# Designing a minibinder against CheW

A lone tyrosine is the only aromatic residue at this site, set in a strand among hydrophobic and acidic neighbours. It belongs to the target, chemotaxis protein CheW from a Bdellovibrionales bacterium.

Target sequence: MGNKEKYICFKLGDELFASPLSKVVEIYQLQDLEPIKKGVSIFLGNFNAGALEIPLLDLAKIVGRKNKTTQHEESCIVIFDLSDGPWGALVENLEGIITFDSSDIQGYSEPDSPIYGKAMGVKNTYKLINPEKMVNKIDRLRWSSNKYQTAS

Starting 64-residue binder: MKKLKELLRRQIRRFYKFLERSGEKTVKFGGRYLVPLVIDKRVVLRFVDKPMTEEEALAQVDKL

Computed backbone of the complex, before any changes:
């Protein structure tokens, strides 16, 4: 028996990705971000979401893309509800919300990757990202230990 | 200021174009609807109890 679930679909560069909509808290339209680091870390900095300051992740780098993460007018910050709190991910474009059945999904895993499969849509295939695995345990501990020391 | 309002309206219109591209009139999840809210001079897409038309969403900018 299939299990149907809604996914938020987005681009990183010219590749298509999707994550379960159940993990999404809210989405911020990008206005301005101060650059903190480029090309060295999966952290882009901290993002103010109302009264909270949350970590902002370079999701393109996390999934192993070679192309630079770009910020442009259509860029968004997707806030995911993870087990240790909210985390933001920069995406270059929202593409849609699609319901996939478990029969549309071909599972696979890669070491040290949040990708856990692919979903076959009508015209496109989407790489599935488990938001809980965007940041490994070591990097989560580093962020928690250094959040007052990230601006040096 | 006038440039901020123009940006917010553009972002709201972009969301409704995103819905059109998805072939959806609304995004429903868990009995709630994904809508563009204007909060702290930002557009935030958030799940709420009631759907919002493009006209209603744009009216939020007029209140700034």
């Amino acid at each position: 028996m299939g299990n149907k679930e809604k996914y938020i679909c987005f681009k990183l560069g010219d590749e298509l990705f999707a994550s379960p909509l159940s993990k999404v808290v809210e989405i911020y339209q990008l206005q301005d971000l101060e650059p903190i680091k480029k090309g060295v870390s999966i952290f882009l900095g901290n993002f103010n979401a109302g009264a909270l300051e949350i970590p902002l992740l370079d999701l393109a780098k996390i999934v192993g893309r070679k192309n630079k993460t770009t910020q442009h007018e259509e860029s968004c910050i997707v806030i995911f509800d993870l087990s240790d709190g909210p985390w933001g991910a920069l995406v270059e474009n929202l593409e849609g919300i699609i319901t996939f059945d478990s029969s549309d999904i071909q599972g696979y895993s890669e070491p040290d990757s949040p990708i856990y499969g692919k979903a076959m849509g009508v015209k496109n295939t989407y790489k599935l990202i488990n938001p809980e695995k965007m940041v490994n345990k070591i990097d989560r501990l580093r962020w928690s230990s250094n959040k007052y020391q990230t601006a040096s | 200021m006038k440039k901020l309002k123009e940006l917010l309206r553009r972002q709201i219109r972009r969301f409704y174009k995103f819905l059109e591209r998805s072939g959806e009139k609304t995004v429903k999840f868990g009995g709630r609807y994904l809508v563009p809210l204007v909060i702290d001079k930002r557009v935030v897409l958030r799940f709420v109890d009631k759907p919002m038309t493009e006209e209603e969403a744009l009216a939020q900018v007029d209140k700034l």

Every structure and outcome here is a computed view of the interface, not a laboratory measurement. All substitutions are in the binder. Each variant is built on and compared with the reference, the best design so far.

## 1. Positions 22 and 44

Problem: Do lysines in place of Ser22 and Val44 impair predicted binding?

Solution: Yes, severely. In the reference, binder Ser22 grazes target Gly96 and Ile97, while binder Val44 rests on target Glu26 and Tyr28. Long, charged side chains may fit poorly here, but the variant has no reliable modelled pose to show why.

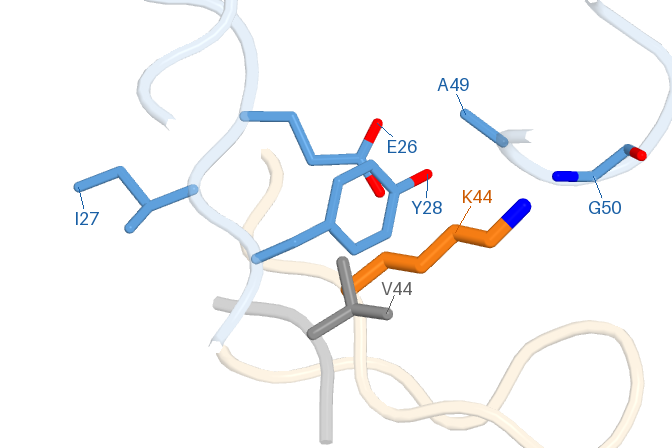
Lysine in place of Val44 near target Glu26 and Tyr28, with the old side chain gray, the new one orange and target residues blue. These views use one predicted model apiece and draw its polar contacts as dashes; the text counts only contacts that most of the models share.

## 2. Positions 8 and 22

Problem: How do threonine in place of Leu8 and valine in place of Ser22 look for binding?

Solution: Very poor; predicted binding deteriorates sharply. Binder position 8 still only brushes target Gln31. Binder Val22 skims target Glu95 and Gly96, and binder Phe18 loses target Ile97. A branched side chain at 22 may crowd this strand, though such modest shifts hardly explain the drop.

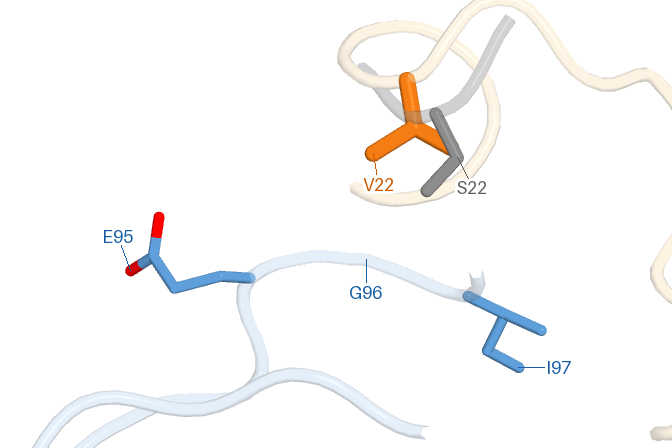
Valine in place of Ser22 near target Glu95, Gly96 and Ile97.

## 3. Positions 7 and 21

Problem: Are phenylalanine in place of Leu7 and histidine in place of Arg21 an upgrade?

Solution: No, more of a predicted sidegrade. Binder Phe7 keeps target Gln31 and adds Leu30 and Glu73, but binder His21 lacks the arginine's hydrogen bond to the target's Leu94 backbone. Gain and loss may cancel.

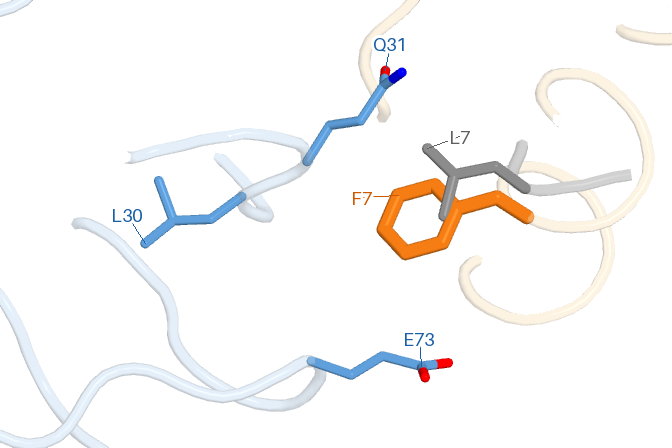
Phenylalanine in place of Leu7 near target Leu30, Gln31 and Glu73.

## 4. Positions 14 and 29

Problem: Do lysine in place of Arg14 and methionine in place of Phe29 sacrifice binding strength?

Solution: No, predicted strength is preserved. The salt bridge from binder position 14 moves from target Glu73 to Glu74, and a hydrogen bond to target Asn93 appears. Binder Met29 covers target Leu21 and Ser22, as the ring does. Conserving charge and hydrophobicity seems sufficient.

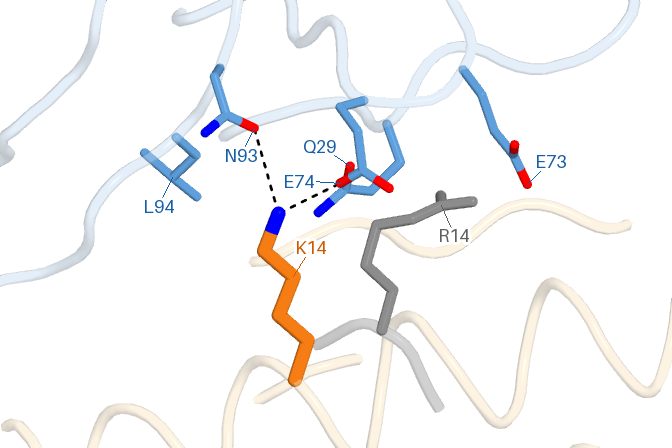
Lysine in place of Arg14 near target Glu73, Glu74 and Asn93.

## 5. Positions 34 and 52

Problem: Do phenylalanine in place of Leu34 and tyrosine in place of Met52 impair binding?

Solution: No, they improve predicted binding. Binder Leu34 scarcely reaches target Ile97, whereas the larger ring settles against both Ile27 and Ile97, plausibly filling a hydrophobic gap. Neither residue at binder position 52 makes lasting contact, though an indirect contribution is possible. Both substitutions enter the reference.

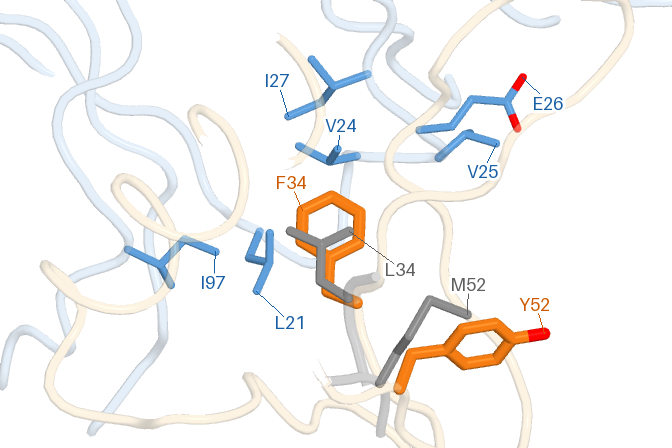
Phenylalanine in place of Leu34 and tyrosine in place of Met52, shown with target Ile27 and Ile97.

## 6. Positions 34 and 42

Problem: How do leucine in place of Phe34 and glutamine in place of Arg42 look for binding?

Solution: Poor; predicted binding deteriorates. Binder Leu34 lets go of target Ile27 and Ile97. Binder Gln42 stays on target Tyr28 and adds Gln31, but lacks the arginine's salt bridge to target Glu34 and hydrogen bond to the Asn48 backbone. The result fits a useful ring at 34 without isolating it.

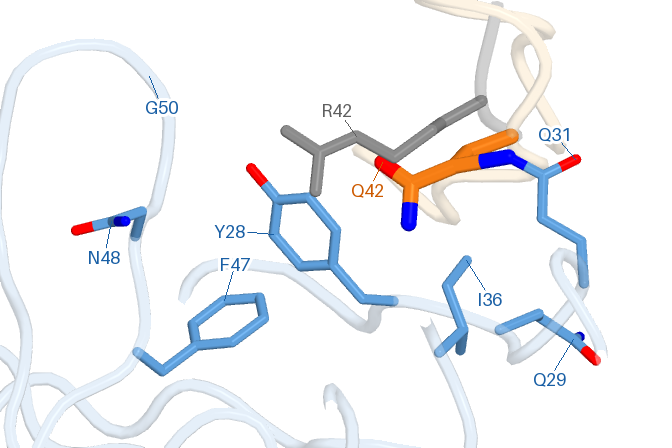
Glutamine in place of Arg42 near target Tyr28, Gln31 and Asn48.

## 7. Positions 18 and 22

Problem: Are tyrosine in place of Phe18 and lysine in place of Ser22 an upgrade?

Solution: No, a large predicted downgrade. Binder Tyr18 hydrogen-bonds to the target's Ile97 backbone but gives up packing against Leu94 and Ile97. In this reference, binder Ser22 bonds to that same backbone, while Lys22 finds no stable partner. Position 22 may need a small, polar side chain.

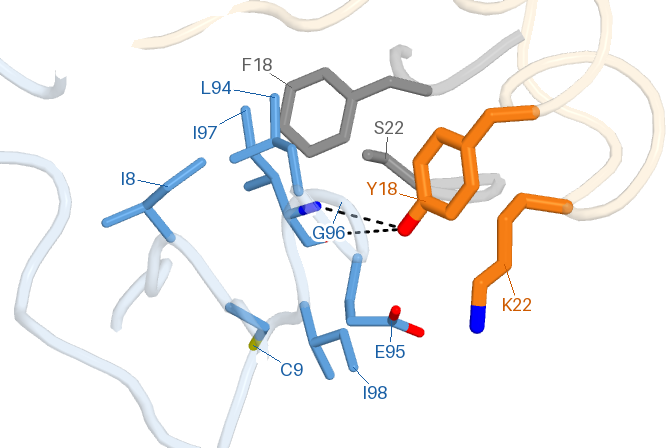
Tyrosine in place of Phe18 and lysine in place of Ser22 near target Leu94 through Ile97.

## 8. Positions 42 and 47

Problem: Do phenylalanine in place of Arg42 and tyrosine in place of Phe47 sacrifice binding strength?

Solution: Yes, much predicted strength is sacrificed. Binder Phe42 trades target Tyr28, Glu34 and Asn48 for Gln31. Binder Tyr47 bonds to the target's Leu21 backbone instead of packing against that residue, and binder Phe29 also leaves Leu21. Uncovering this hydrophobic side chain may contribute.

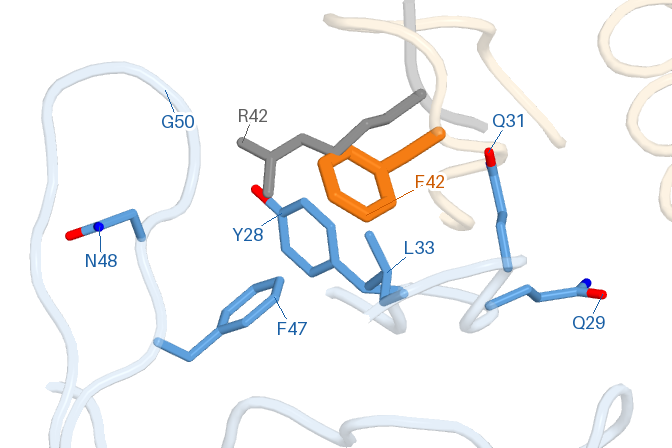
Phenylalanine in place of Arg42 near target Tyr28, Gln31 and Asn48.

## 9. Positions 18 and 42

Problem: Do glutamine in place of Phe18 and leucine in place of Arg42 impair binding?

Solution: No; predicted binding is left intact. Binder Gln18 keeps target Glu95 and Gly96, loses Ile97 and bonds to the Leu94 backbone. Binder Leu42 exchanges the arginine's partners for target Gln31. Binder Phe34 spreads onto target Leu21 and Val24, perhaps compensating. Arg42 therefore appears replaceable in this setting.

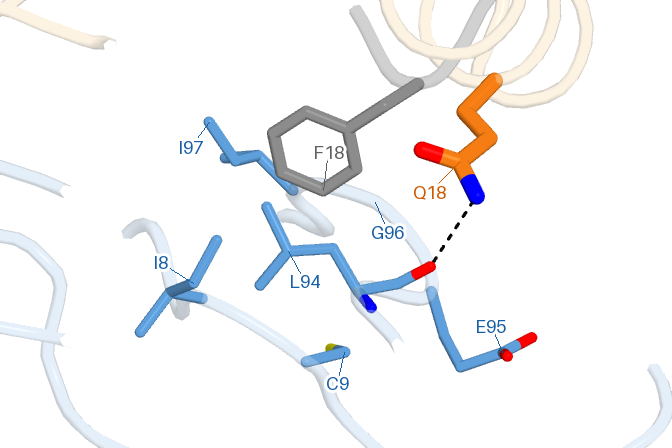
Glutamine in place of Phe18 near target Leu94, Glu95 and Gly96.

## 10. Positions 29 and 44

Problem: How do tyrosines in place of Phe29 and Val44 look for binding?

Solution: Very poor; predicted binding falls steeply. Binder Tyr29 keeps target Ser22 but loses Leu21, and binder Tyr44 keeps target Tyr28 but loses Glu26. Binder Arg42 also releases the target's Asn48 backbone. As with lysine, a large side chain at 44 may disturb the fit between strands.

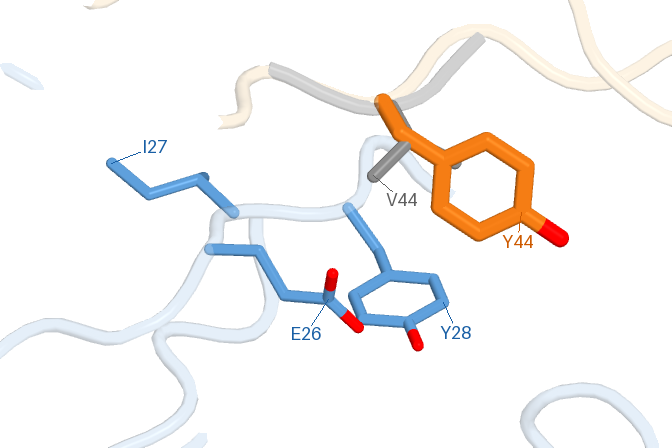
Tyrosine in place of Val44 near target Glu26, Ile27 and Tyr28.

## 11. Positions 18 and 45

Problem: Are methionine in place of Phe18 and valine in place of Leu45 an upgrade?

Solution: Yes, a predicted upgrade. Binder Met18 retains the packing along target Leu94 through Ile97. Binder Val45 keeps both packing and backbone pairing with target Ile27, and binder Phe34 gains target Leu21 and Val24. Methionine's flexibility and valine's preference for strands may let the surfaces settle together. Both are carried forward.

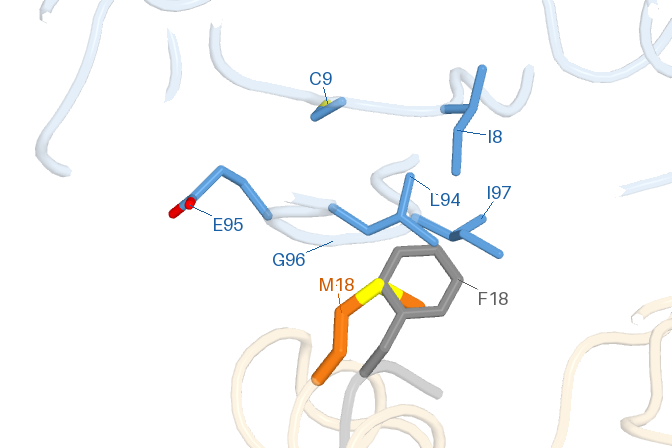
Methionine in place of Phe18 near target Leu94 through Ile97.

## 12. Positions 19 and 46

Problem: Do valine in place of Leu19 and tyrosine in place of Arg46 sacrifice binding strength?

Solution: Yes, predicted strength drops greatly. The shorter binder Val19 no longer reaches target Ile97. Binder Tyr46 still touches target Glu26, but a neutral hydrogen bond replaces the salt bridge, and binder Val44 slips off that glutamate. Lost hydrophobic cover and lost charge pairing could both matter.

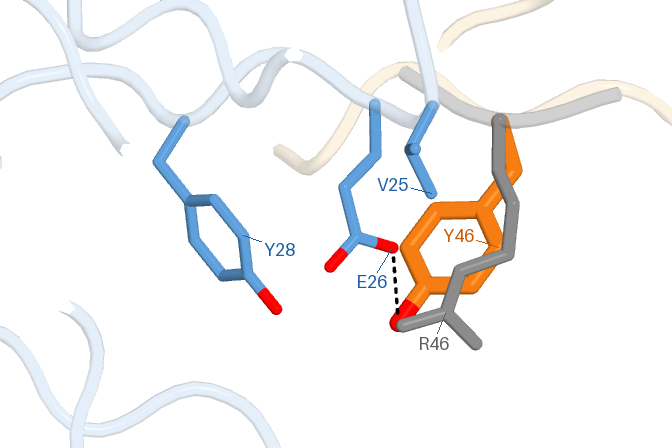
Tyrosine in place of Arg46 near target Val25, Glu26 and Tyr28.

## 13. Positions 7 and 37

Problem: Do arginine in place of Leu7 and methionine in place of Leu37 impair binding?

Solution: No, they improve predicted binding. Binder Leu7 only grazes target Gln31 in this reference; arginine lies against it and forms a salt bridge with target Asp32. Binder position 37 has no persistent contact either way. The charge pair is a plausible explanation, though the substitutions are not tested apart. Both join the reference.

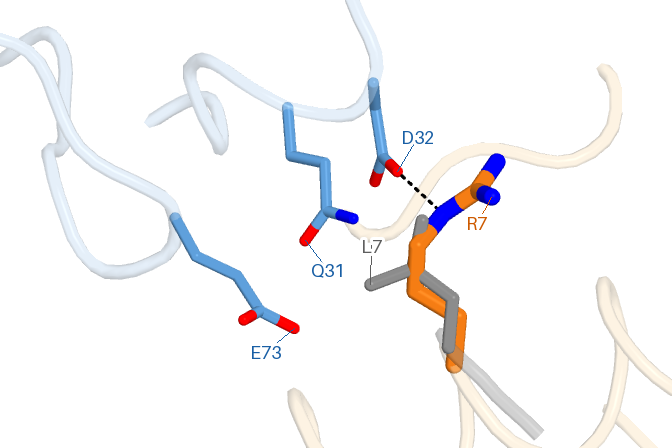
Arginine in place of Leu7 near target Gln31, Asp32 and Glu73.

## 14. Positions 27 and 47

Problem: How do glutamine in place of Val27 and leucine in place of Phe47 look for binding?

Solution: Very poor; predicted binding deteriorates heavily. Binder Gln27 loses target Ile97, binder Leu47 loses target Leu21, and binder Phe34 comes away from target Ile27 and Ile97. Although binder Phe29 regains Leu21, a polar residue and a smaller one together seem to loosen the hydrophobic cluster.

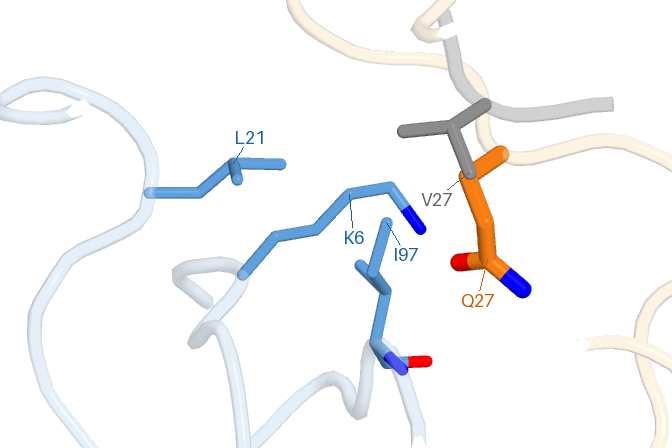
Glutamine in place of Val27 near target Lys6, Leu21 and Ile97.

## 15. Positions 11 and 27

Problem: Are tyrosine in place of Gln11 and methionine in place of Val27 an upgrade?

Solution: No, a predicted downgrade. Binder Tyr11 stays on target Gln29, but its hydrogen bond goes to the Leu30 backbone instead of Asp32. Binder Met27 keeps target Ile97 and adds Lys6, while binder Leu19 loses Ile97. The longer methionine may displace its neighbour.

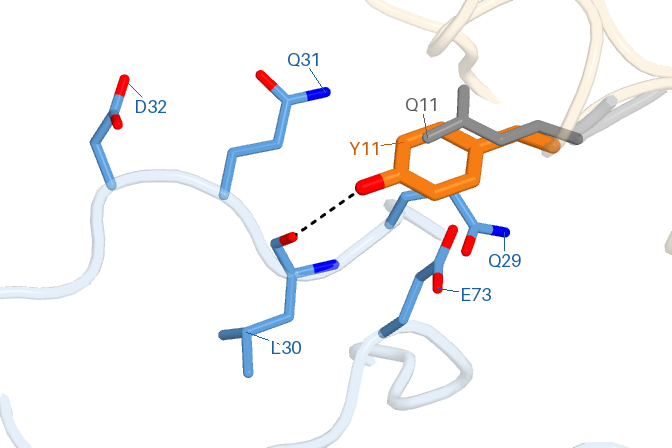
Tyrosine in place of Gln11 near target Gln29, Leu30 and Asp32.

## 16. Positions 29 and 47

Problem: Do threonine in place of Phe29 and tryptophan in place of Phe47 sacrifice binding strength?

Solution: No, predicted strength is preserved. Binder Thr29 leaves target Ser22 and merely brushes Lys6. Binder Trp47 still covers target Leu21 and adds a hydrogen bond to the Val24 backbone, which may offset that loss. The reference stands.

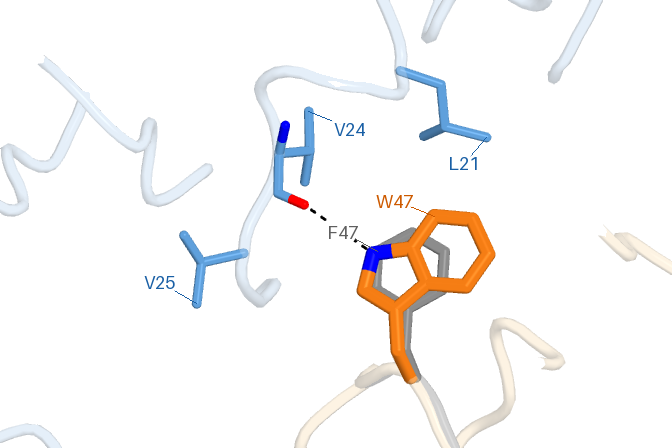
Tryptophan in place of Phe47 near target Leu21, Val24 and Val25.

## 17. Positions 18 and 45

Problem: Do tyrosine in place of Met18 and glutamine in place of Val45 impair binding?

Solution: Yes, predicted binding is impaired. Binder Tyr18 hydrogen-bonds to target Glu95 but loses Leu94 and Ile97. Binder Gln45 keeps backbone pairing with target Ile27 but no longer packs against it. Binder Leu19 and Ser22 also lose target Ile97. New salt bridges from binder Arg14 to target Glu74 and Glu95 apparently cannot compensate.

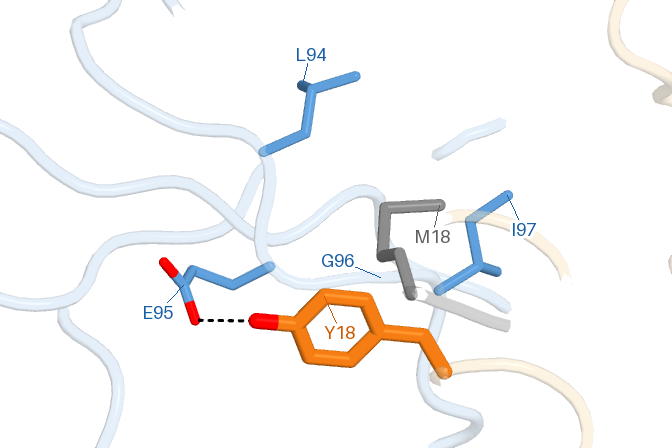
Tyrosine in place of Met18 near target Leu94 through Ile97.

## What this target wants

The best design is variant 13, predicted to bind far better than the start, with a confidently modelled interface. It carries the substitutions Arg7, Met18, Phe34, Met37, Val45 and Tyr52.

Final sequence: MKKLKERLRRQIRRFYKMLERSGEKTVKFGGRYFVPMVIDKRVVVRFVDKPYTEEEALAQVDKL

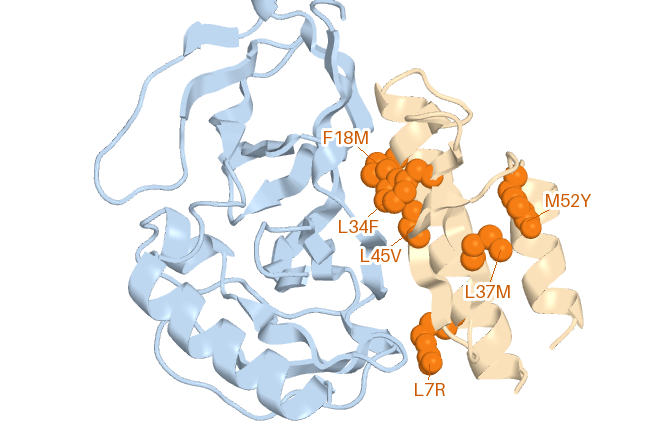
The final complex, with the target pale blue, the binder pale orange and side chains that differ from the start as orange spheres.

Because substitutions come in pairs, preferences at single positions are inferences. The predictions favor hydrophobic cover over target Leu21, Val24, Ile27 and Ile97, supplied by binder Met18, Leu19, Val27, Phe34 and Val45, with phenylalanine or tryptophan at 47. Binder Val45 also pairs its backbone with target Ile27, while compact Val44 lies against target Glu26 and Tyr28.

Around this core, they favor positive binder residues facing target acids: Arg7 at Asp32, Arg10 at Glu73, Arg46 at Glu26, and arginine or lysine at 14 near Glu74. Binder Gln11 and Ser22 supply hydrogen bonds, while binder positions 29 and 42 tolerate some changes.

The predictions argue against replacing binder Ser22 with lysine or valine, enlarging binder Val44, placing tyrosine at binder position 18, and trading packing on the target's isoleucines for polar contacts.